Substitutions in a nanobody against a Burkholderiaceae DUF1223 protein

The site on this DUF1223 domain-containing protein from Burkholderiaceae is built mostly from loops, where aromatic and aliphatic side chains lie among charges of both signs. A binder has to cover the greasy parts without leaving polar groups buried and unpaired. All structures and binding effects here are model predictions, and experiments might show something different.

Target sequence: MRPSSASALFAICISLCAASANAASGNTCSASSPAHRAALVELYTSEGCNSCPPADNWLGALDHARRTDTIVPLALHVDYWDNRAWKDRFAQAAFTTRQQQLTSAGSGHVVYTPEIFVGGKELRDWSSDASFESRIKQLNSETPLADIHIDGHPSAPGHIAFNASFTARKNLPDDVVAYAAVYENQLVSAVNGGENNGATLHHDRVVRQWIGPIRLTEGRAQLSGDYASDAMRFGVVAFVERGTNGEVLQVAELASCGG

Starting nanobody (VHH): EVQLVESGGGLVQAGGFLRLSCELRGSTLSNYTMAWFRQAPGKEREFVAGMLPLENYAEFVKGRFTISRDNAKSTVYLQMSSLKPEDTAIYFCARGDSSGSPGYEEDLAYWGRGTQVTVSS

Computed backbone of the complex, before any changes:
């Protein structure tokens, strides 16, 4: 008369459930790519280009709509408006090189500013709402070929360290490369040269750090970086593209990290 | 009034060289978008080369043609080498309204009358 020895085995299983509470840490930030193909919108621009401010403002308005799971805008300042007397402080030679690569891979023959690529393909009629929304709907109707995850955590005082992880789905092409970008919002620039000399320009989504390319090895890749912990000003974009033609296959954004 | 005046066209044998000039009158050249287009008989006008200010070339002329500008002379040049019979066309110079204008035909506000290039075999 005592079949009561079964009650001691259940107490050990309850202590294993307490370990899952650490996965809900509120000090880390994360974002994952959506279940549909997100649209990377790349604006190639310069503070030295007098036709560029309307496109800069258009790109900032896209960010205001908070469409991060459908549209991911970035502004990339090219260096070919620079001269001995004046430089665009946001210009990077890598952005000029990328613009040339995207143009040479596509049906376009001209590198210019303002120039807009959606999913790695030029959209000359970007100022037409109908044309833009049609391209976005087309991309967003497609199943992505990769999954992207971005983790952010505090590192140094006032800084966020991030890791972007890239995982191939089945049927991913073997020529895929990955990138990450740190962008800055709420920029105000007093321009003292070029065609906009004497203007005050406002920018959002300006790429400040450019990381990559790296190839996916065995269907995987990782990129890491660090940026200032100001969620109103800074964020991270990670994306994958075909190395041969620049077709953007998936995008993710970590827009709210820090504080 | 802004005017574009092309010159330097003519008859040349295949494999030869020509230098086309485009003088801008009534304005400074500055950093305006400048482009060369061509139109062969019975064909649509097509882009050849542009300066925006980065040099851009149609695939069929890469390595053979070079665009340049001289702001002091308000002149744009097209240096043509290794000319082929297929290069026979009227060559037009065009200018945008700004340095940021695309080099596509519909975005160029000012056009010259053109200069004839004929390449014999």
């Amino acid at each position: 008369m005592r079949p009561s020895s079964a009650s001691a085995l259940f107490a050990i299983c309850i202590s294993l459930c307490a370990a899952s509470a650490n996965a809900a840490s509120g000090n880390t930030c994360s974002a994952s790519s959506p279940a549909h193909r997100a649209a990377l919108v790349e604006l190639y621009t310069s503070e030295g280009c007098n036709s560029c401010p309307p496109a800069d403002n258009w790109l900032g308005a896209l960010d205001h709509a908070r469409r991060t799971d459908t549209i991911v805008p970035l502004a990339l300042h090219v260096d070919y408006w620079d001269n001995r007397a004046w430089k665009d402080r946001f210009a990077q030679a890598a952005f000029t090189t990328r613009q040339q690569q995207l143009t040479s891979a596509g049906s376009g023959h001209v590198v210019y500013t303002p120039e807009i690529f959606v999913g790695g393909k030029e959209l000359r009629d970007w100022s037409s709402d109908a044309s833009f929304e049609s391209r976005i709907k087309q991309l967003n109707s497609e199943t992505p070929l990769a999954d992207i995850h971005i983790d952010g955590h505090p590192s140094a005082p006032g800084h966020i360290a991030f890791n972007a992880s890239f995982t191939a789905r089945k049927n991913l092409p073997d020529d895929v490369v990955a990138y990450a970008a740190v962008y800055e919002n709420q920029l105000v620039s007093a321009v003292n040269g070029g065609e906009n000399n004497g203007a005050t320009l406002h920018h959002d989504r300006v790429v400040r750090q450019w990381i990559g390319p790296i190839r996916l090895t065995e269907g995987r890749a990782q990129l890491s970086g660090d940026y200032a912990s100001d969620a109103m000003r800074f964020g991270v974009v990670a994306f994958v593209e075909r190395g041969t033609n620049g077709e953007v296959l998936q995008v993710a954004e970590l827009a709210s990290c820090g504080g | 009034e802004v005017q574009l005046v092309e010159s330097g066209g003519g008859l040349v044998q295949a494999g030869g060289f020509l230098r086309l000039s485009c003088e801008l009158r009534g304005s400074t050249l500055s950093n305006y978008t400048m482009a060369w287009f061509r139109q062969a008989p019975g064909k649509e006008r097509e882009f050849v080369a542009g300066m925006l200010p980065l040099e851009n070339y149609a695939e069929f002329v890469k390595g053979r043609f070079t665009i340049s500008r001289d702001n002091a002379k308000s002149t744009v040049y097209l240096q043509m080498s290794s000319l082929k019979p297929e290069d026979t066309a009227i060559y037009f110079c065009a200018r945008g309204d700004s340095s940021g204008s695309p080099g596509y035909e519909e975005d160029l506000a000012y056009w010259g009358r053109g200069t004839q290039v004929t390449v014999s075999s």

Residues are numbered sequentially along each chain, with no antibody numbering scheme. Each round was compared with the parent sequence, meaning the best design up to that point.

Round 1. L52N/G100S changed the nanobody's CDR2 and CDR3. The starting design had no reliable docked position, so neither Leu52 nor Gly100 had known contacts. The calculation disfavored the pair. The variant also lacked a credible pose, leaving no structural explanation, and the starting sequence stayed as parent.

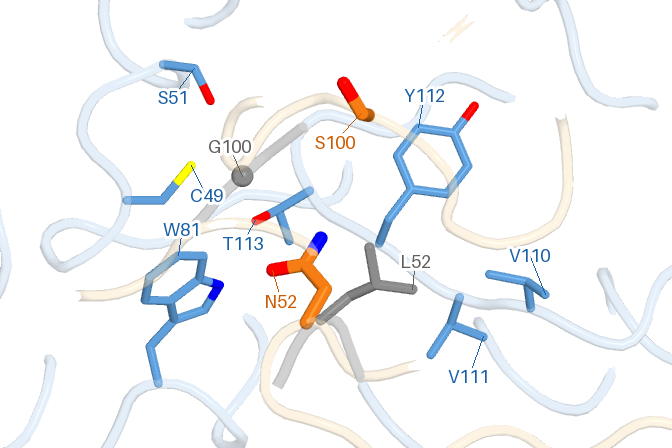
L52N/G100S near target Trp81, Val110 and Tyr112, with old side chains in gray, new ones in orange and target residues in blue. These views use one predicted model apiece and draw its polar contacts as dashes; some don't hold up in repeat predictions, and the text doesn't count them.

Round 2. L52M/N56Q replaced two CDR2 residues, again with no established contacts. This was predicted to be strongly beneficial and became the parent sequence. A defined pose appeared, with Met52 against target Trp81 and Tyr112, while Gln56 lay on target Val110 and Val111 and hydrogen-bonded to the Val111 backbone. Flexible methionine suits aromatic surfaces, and glutamine offers methylene groups for packing plus an amide tip. Both may have helped, but their effects were not separated.

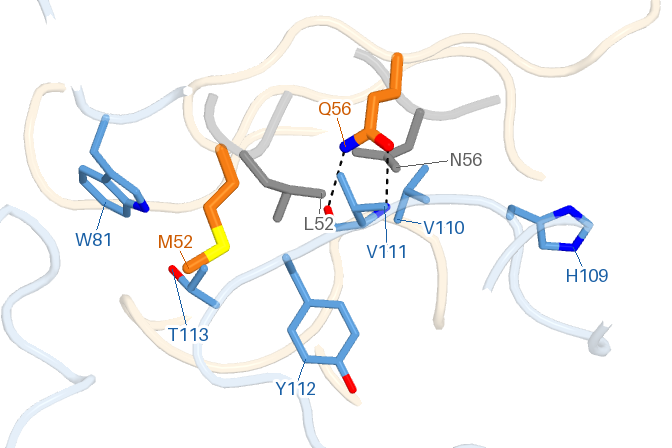
L52M/N56Q beside target Trp81, Val110, Val111 and Tyr112.

Round 3. L54V/D107N altered CDR2 Leu54, which rested on target Tyr80, and CDR3 Asp107, which formed a salt bridge with target Arg124. The calculation strongly disfavored the combination, and it was dropped. No dependable pose remained. Valine has less reach than leucine and asparagine lacks aspartate's charge, so either change could have removed an anchor.

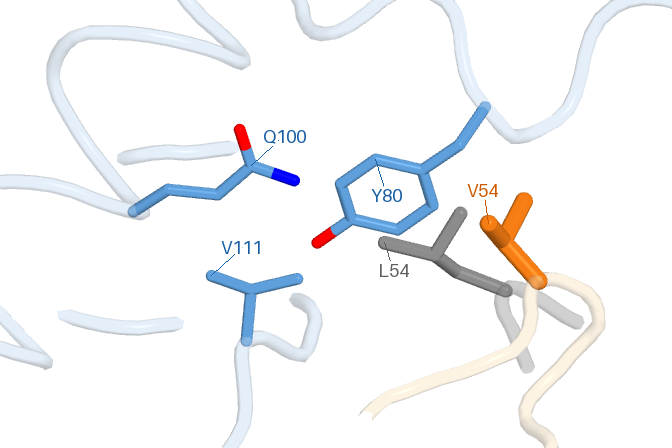
L54V with target Tyr80, Gln100 and Val111.

Round 4. S101D put a carboxylate on a CDR3 position where serine had touched target Tyr112. The substitution was predicted to be beneficial and was carried forward. Asp101 kept that contact and also reached target Glu122 and Arg124. Its attraction to the arginine plausibly outweighed repulsion from nearby target Glu115 and Glu122. Other binder residues adjusted too: Met52 traded Trp81 for Val110, Pro102 met Tyr112, Tyr104 exchanged a hydrogen bond to Glu122 for one to the Ser107 backbone, and Glu106 stopped packing against Arg124. The gain may therefore have come partly from reseating the loop.

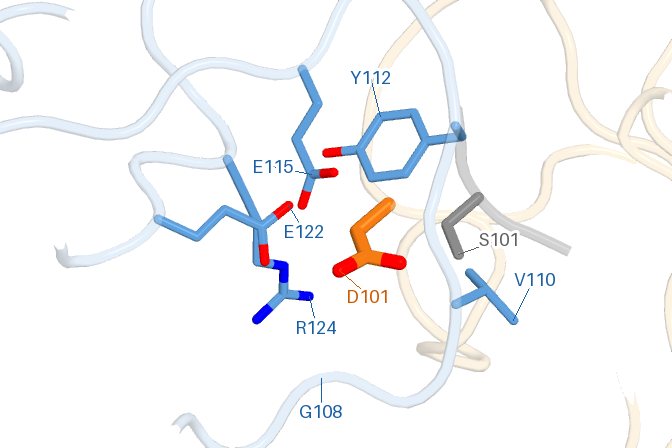
S101D among target Tyr112, Glu115, Glu122 and Arg124.

Round 5. S98K lengthened a CDR3 residue that had only grazed target Ser51. It was predicted to be strongly deleterious, so the parent stood. Lys98 packed against Ser51 and hydrogen-bonded to it through its own backbone, but Met52 moved from Val110 to Trp81, and Asp101 lost touch with Glu122. The long, charged side chain may have nudged the binder into a poorer fit despite its new local contacts.

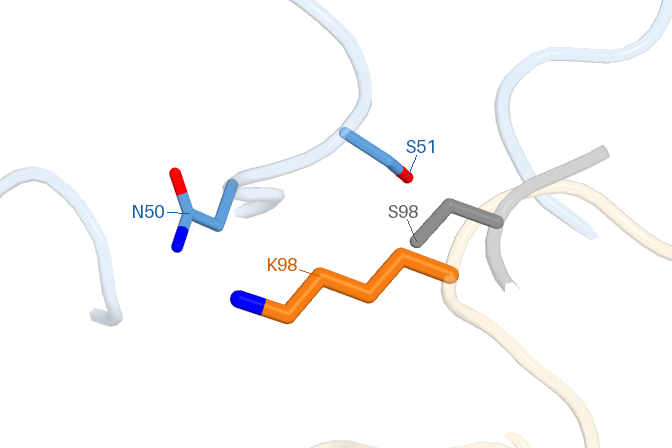
S98K next to target Asn50 and Ser51.

Round 6. S99Y/D101S changed CDR3 Ser99, which had no lasting contact, and reverted Asp101, which touched target Tyr112, Glu122 and Arg124. The pair was strongly disfavored and set aside. Tyr99 reached target Ser51 and Pro114, but Ser101 retained only Tyr112. Several adjustments from round 4 reversed, including Met52 on Val110 and Pro102 on Tyr112. Losing the aspartate probably contributed, though the tyrosine may have carried its own cost.

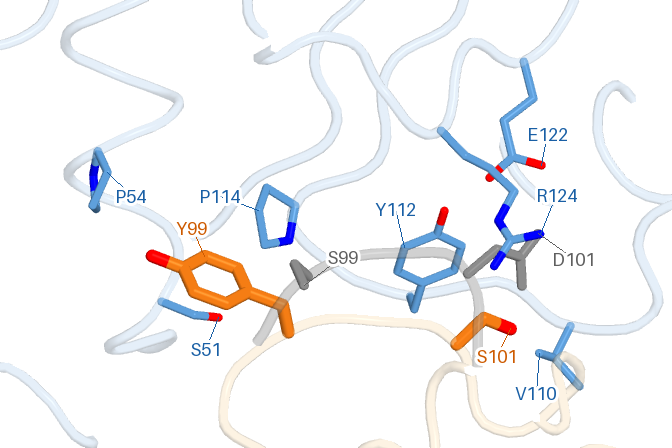
S99Y/D101S with target Ser51, Tyr112, Pro114, Glu122 and Arg124.

Round 7. L54W/G100T/D107S replaced the binder's leucine on target Tyr80, a glycine that brushed Tyr112 and Arg124, and the aspartate paired with Arg124. A strongly deleterious effect was predicted, and the parent was kept. The variant could not be placed reliably. Tryptophan's bulk, threonine's restricted backbone and the missing charge were all possible causes.

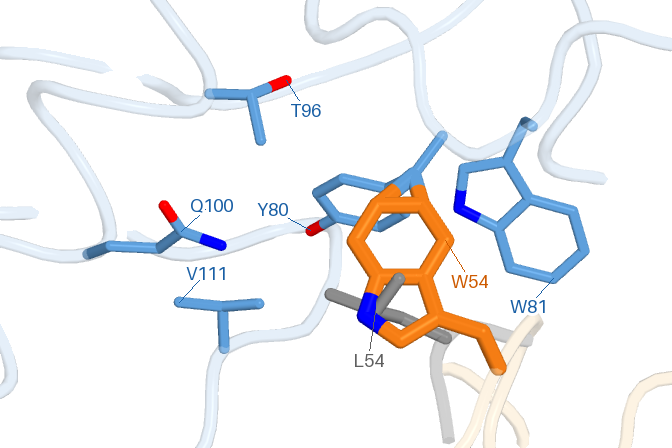
L54W near target Tyr80, Trp81 and Val111.

Round 8. M52I/Q56N revisited CDR2, where Met52 touched target Val110, and Gln56 touched Val110 and Val111 and bonded to the latter's backbone. The calculation disfavored this pair, which was not kept. Ile52 contacted Val110 and Tyr112, and Asn56 preserved the hydrogen bond but no longer packed on Val111. Binder Leu54 picked up Val111, while Tyr104 lost a hydrogen bond to target Ser107. Shorter side chains may have fitted less well, but such mixed contact changes did not clearly explain the result.

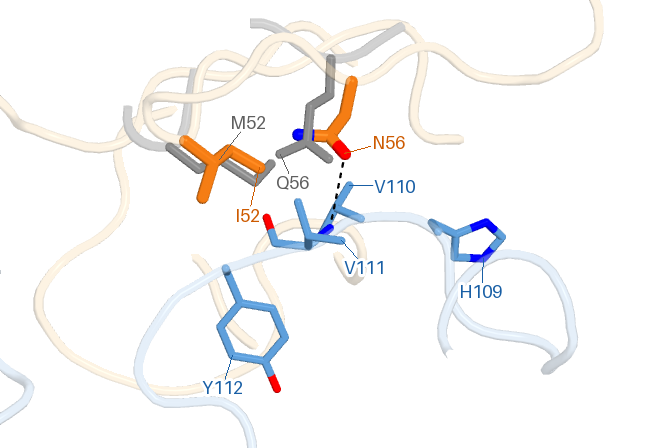
M52I/Q56N against target Val110, Val111 and Tyr112.

Round 9. G96A/D101S added a methyl group to CDR3 Gly96, which had no persistent target contact, and removed the carboxylate beside target Tyr112, Glu122 and Arg124. The prediction was deleterious, leaving the parent unchanged. Ala96 stayed clear of the target, and Ser101 touched only Tyr112. As in round 6, Met52 left Val110, Pro102 left Tyr112 and Tyr104 lost its bond to the Ser107 backbone. That repetition suggested Asp101 supported the whole arrangement, although an effect of alanine could not be excluded.

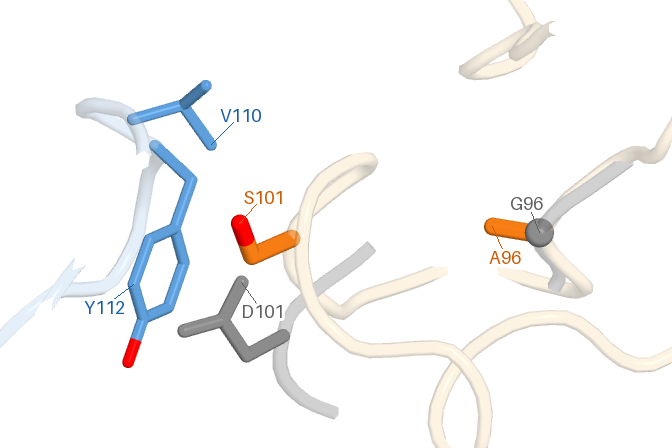
G96A/D101S with target Val110 and Tyr112, the old binder laid onto the new pose.

Round 10. Y104F/E105P/E106D rewrote a stretch of CDR3. Tyr104 had hydrogen-bonded to target Ser107 and packed on Gly108 and Arg124, Glu105 had no stable contact, and Glu106 had a salt bridge to Arg124. The calculation favored the trio, making it the new parent sequence. Phe104 lay against Gly108, His109 and Arg124, while Pro105 and Asp106 made no sustained contacts. The lost hydrogen bonds and salt bridge were evidently dispensable in this combination. Better ring packing or a loop stiffened by proline might explain the gain, but neither was tested alone.

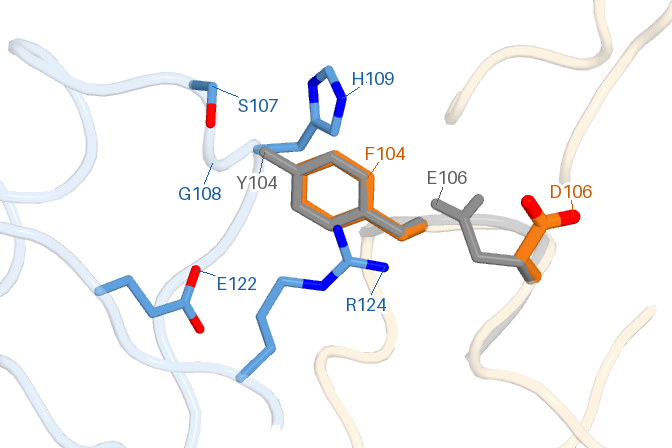
Y104F and E106D near target Ser107, Gly108, His109 and Arg124.

Round 11. L54R/G100T/F104V changed the binder's leucine on target Tyr80, its glycine skimming Tyr112 and Arg124, and its ring on Gly108, His109 and Arg124. This was predicted to be strongly deleterious and was discarded. No trustworthy pose survived. Charging one hydrophobic contact and shrinking another could each have been costly, as could constraining the glycine position.

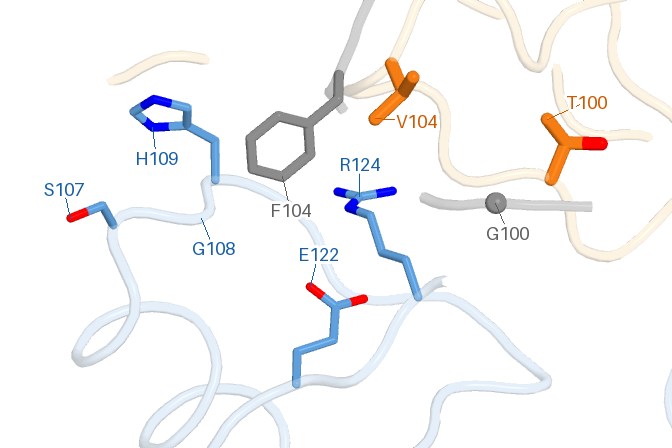
F104V and G100T with target Gly108, His109, Glu122 and Arg124.

Round 12. N31Y/M52Y/D101V spanned all three CDRs. Asn31 had lightly touched target Asn50 and Glu195, Met52 sat on Val110, and Asp101 met Tyr112, Glu122 and Arg124. The calculation strongly disfavored the set, and the parent remained. The pose shifted, with Tyr31 on Glu195, Tyr52 on Trp81 and Val101 on Tyr112 alone. Binder Pro102 lost Val110 and Tyr112, and Phe104 traded Gly108 for Tyr112. Extra bulk or the lost charge may have unseated CDR3.

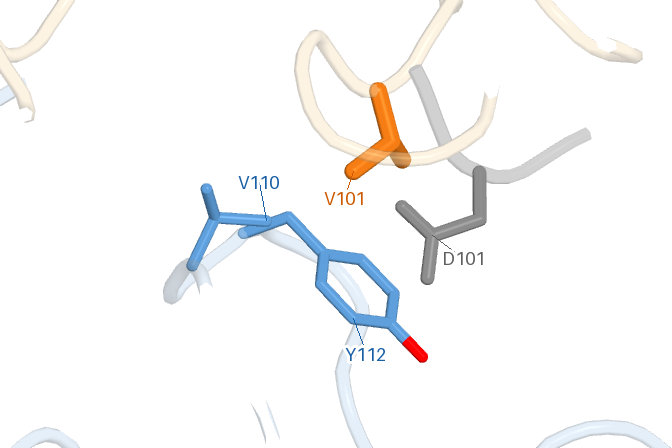
D101V with target Val110 and Tyr112, the old binder laid onto the new pose.

Round 13. N31L/Q56I/G103S replaced Asn31 at the edge of target Asn50 and Glu195, Gln56 on Val110 and Val111, and CDR3 Gly103, which glanced off His109 and Val110. The predicted effect was strongly deleterious, so none was retained. The model found no convincing pose. Isoleucine cannot reproduce glutamine's side-chain hydrogen bonding, and serine may have crowded the loop, but individual effects were unresolved.

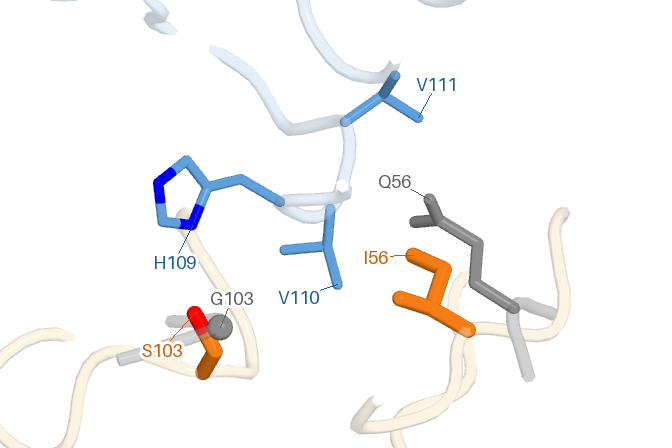
Q56I and G103S beside target His109, Val110 and Val111.

Round 14. Q56T/G100Y/D107E altered the binder's glutamine bonded to target Val111, its glycine near Tyr112 and Arg124, and its aspartate bridging to Arg124. These substitutions were strongly disfavored and were not adopted. The binder again had no reliable placement. Threonine may have been too short or tyrosine too large, and glutamate, though still negative, could have misplaced the charge.

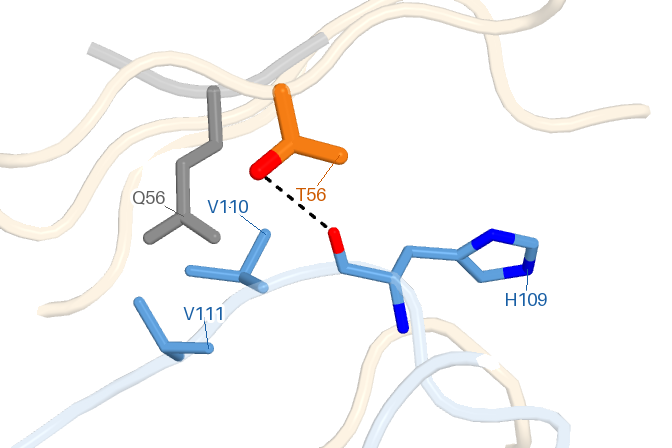
Q56T with target His109, Val110 and Val111.

The best design came from round 10 and carried L52M/N56Q/S101D/Y104F/E105P/E106D. The calculation strongly favored it over the start, with moderate confidence in its interface.

Final nanobody: EVQLVESGGGLVQAGGFLRLSCELRGSTLSNYTMAWFRQAPGKEREFVAGMMPLEQYAEFVKGRFTISRDNAKSTVYLQMSSLKPEDTAIYFCARGDSSGDPGFPDDLAYWGRGTQVTVSS

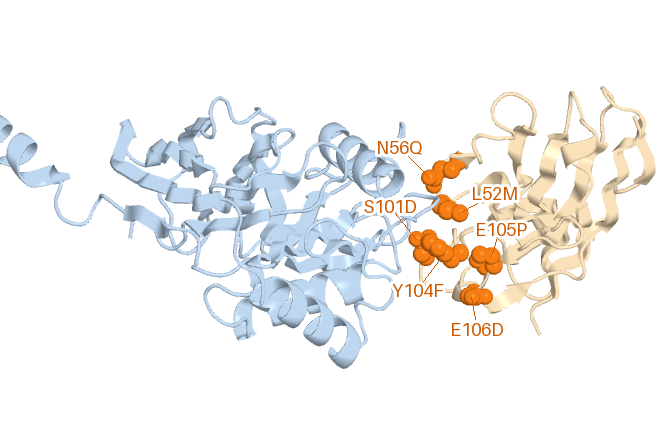
The final complex, with the target in pale blue, the binder in pale orange and side chains that differ from the start as orange spheres.

The predictions favored nonpolar coverage of the target's loops: framework Phe47, Met52 and Pro102 on Val110, Pro102 also on Tyr112, Pro53 on Tyr80 and Trp81, Leu54 on Tyr80, and an aromatic ring at binder position 104 against Gly108, His109 and Arg124. The favored polar groups were Gln56, reaching the Val111 backbone, and aspartates at binder positions 101 and 107 beside Arg124. Of the retained substitutions, only S101D was tested alone.

The clearest things to avoid were lysine at binder position 98 and losing Asp101. Every variant that changed Leu54, Gly100 or Asp107 lacked a reliable pose, so the predictions favored preserving them, although each was only ever changed alongside other residues.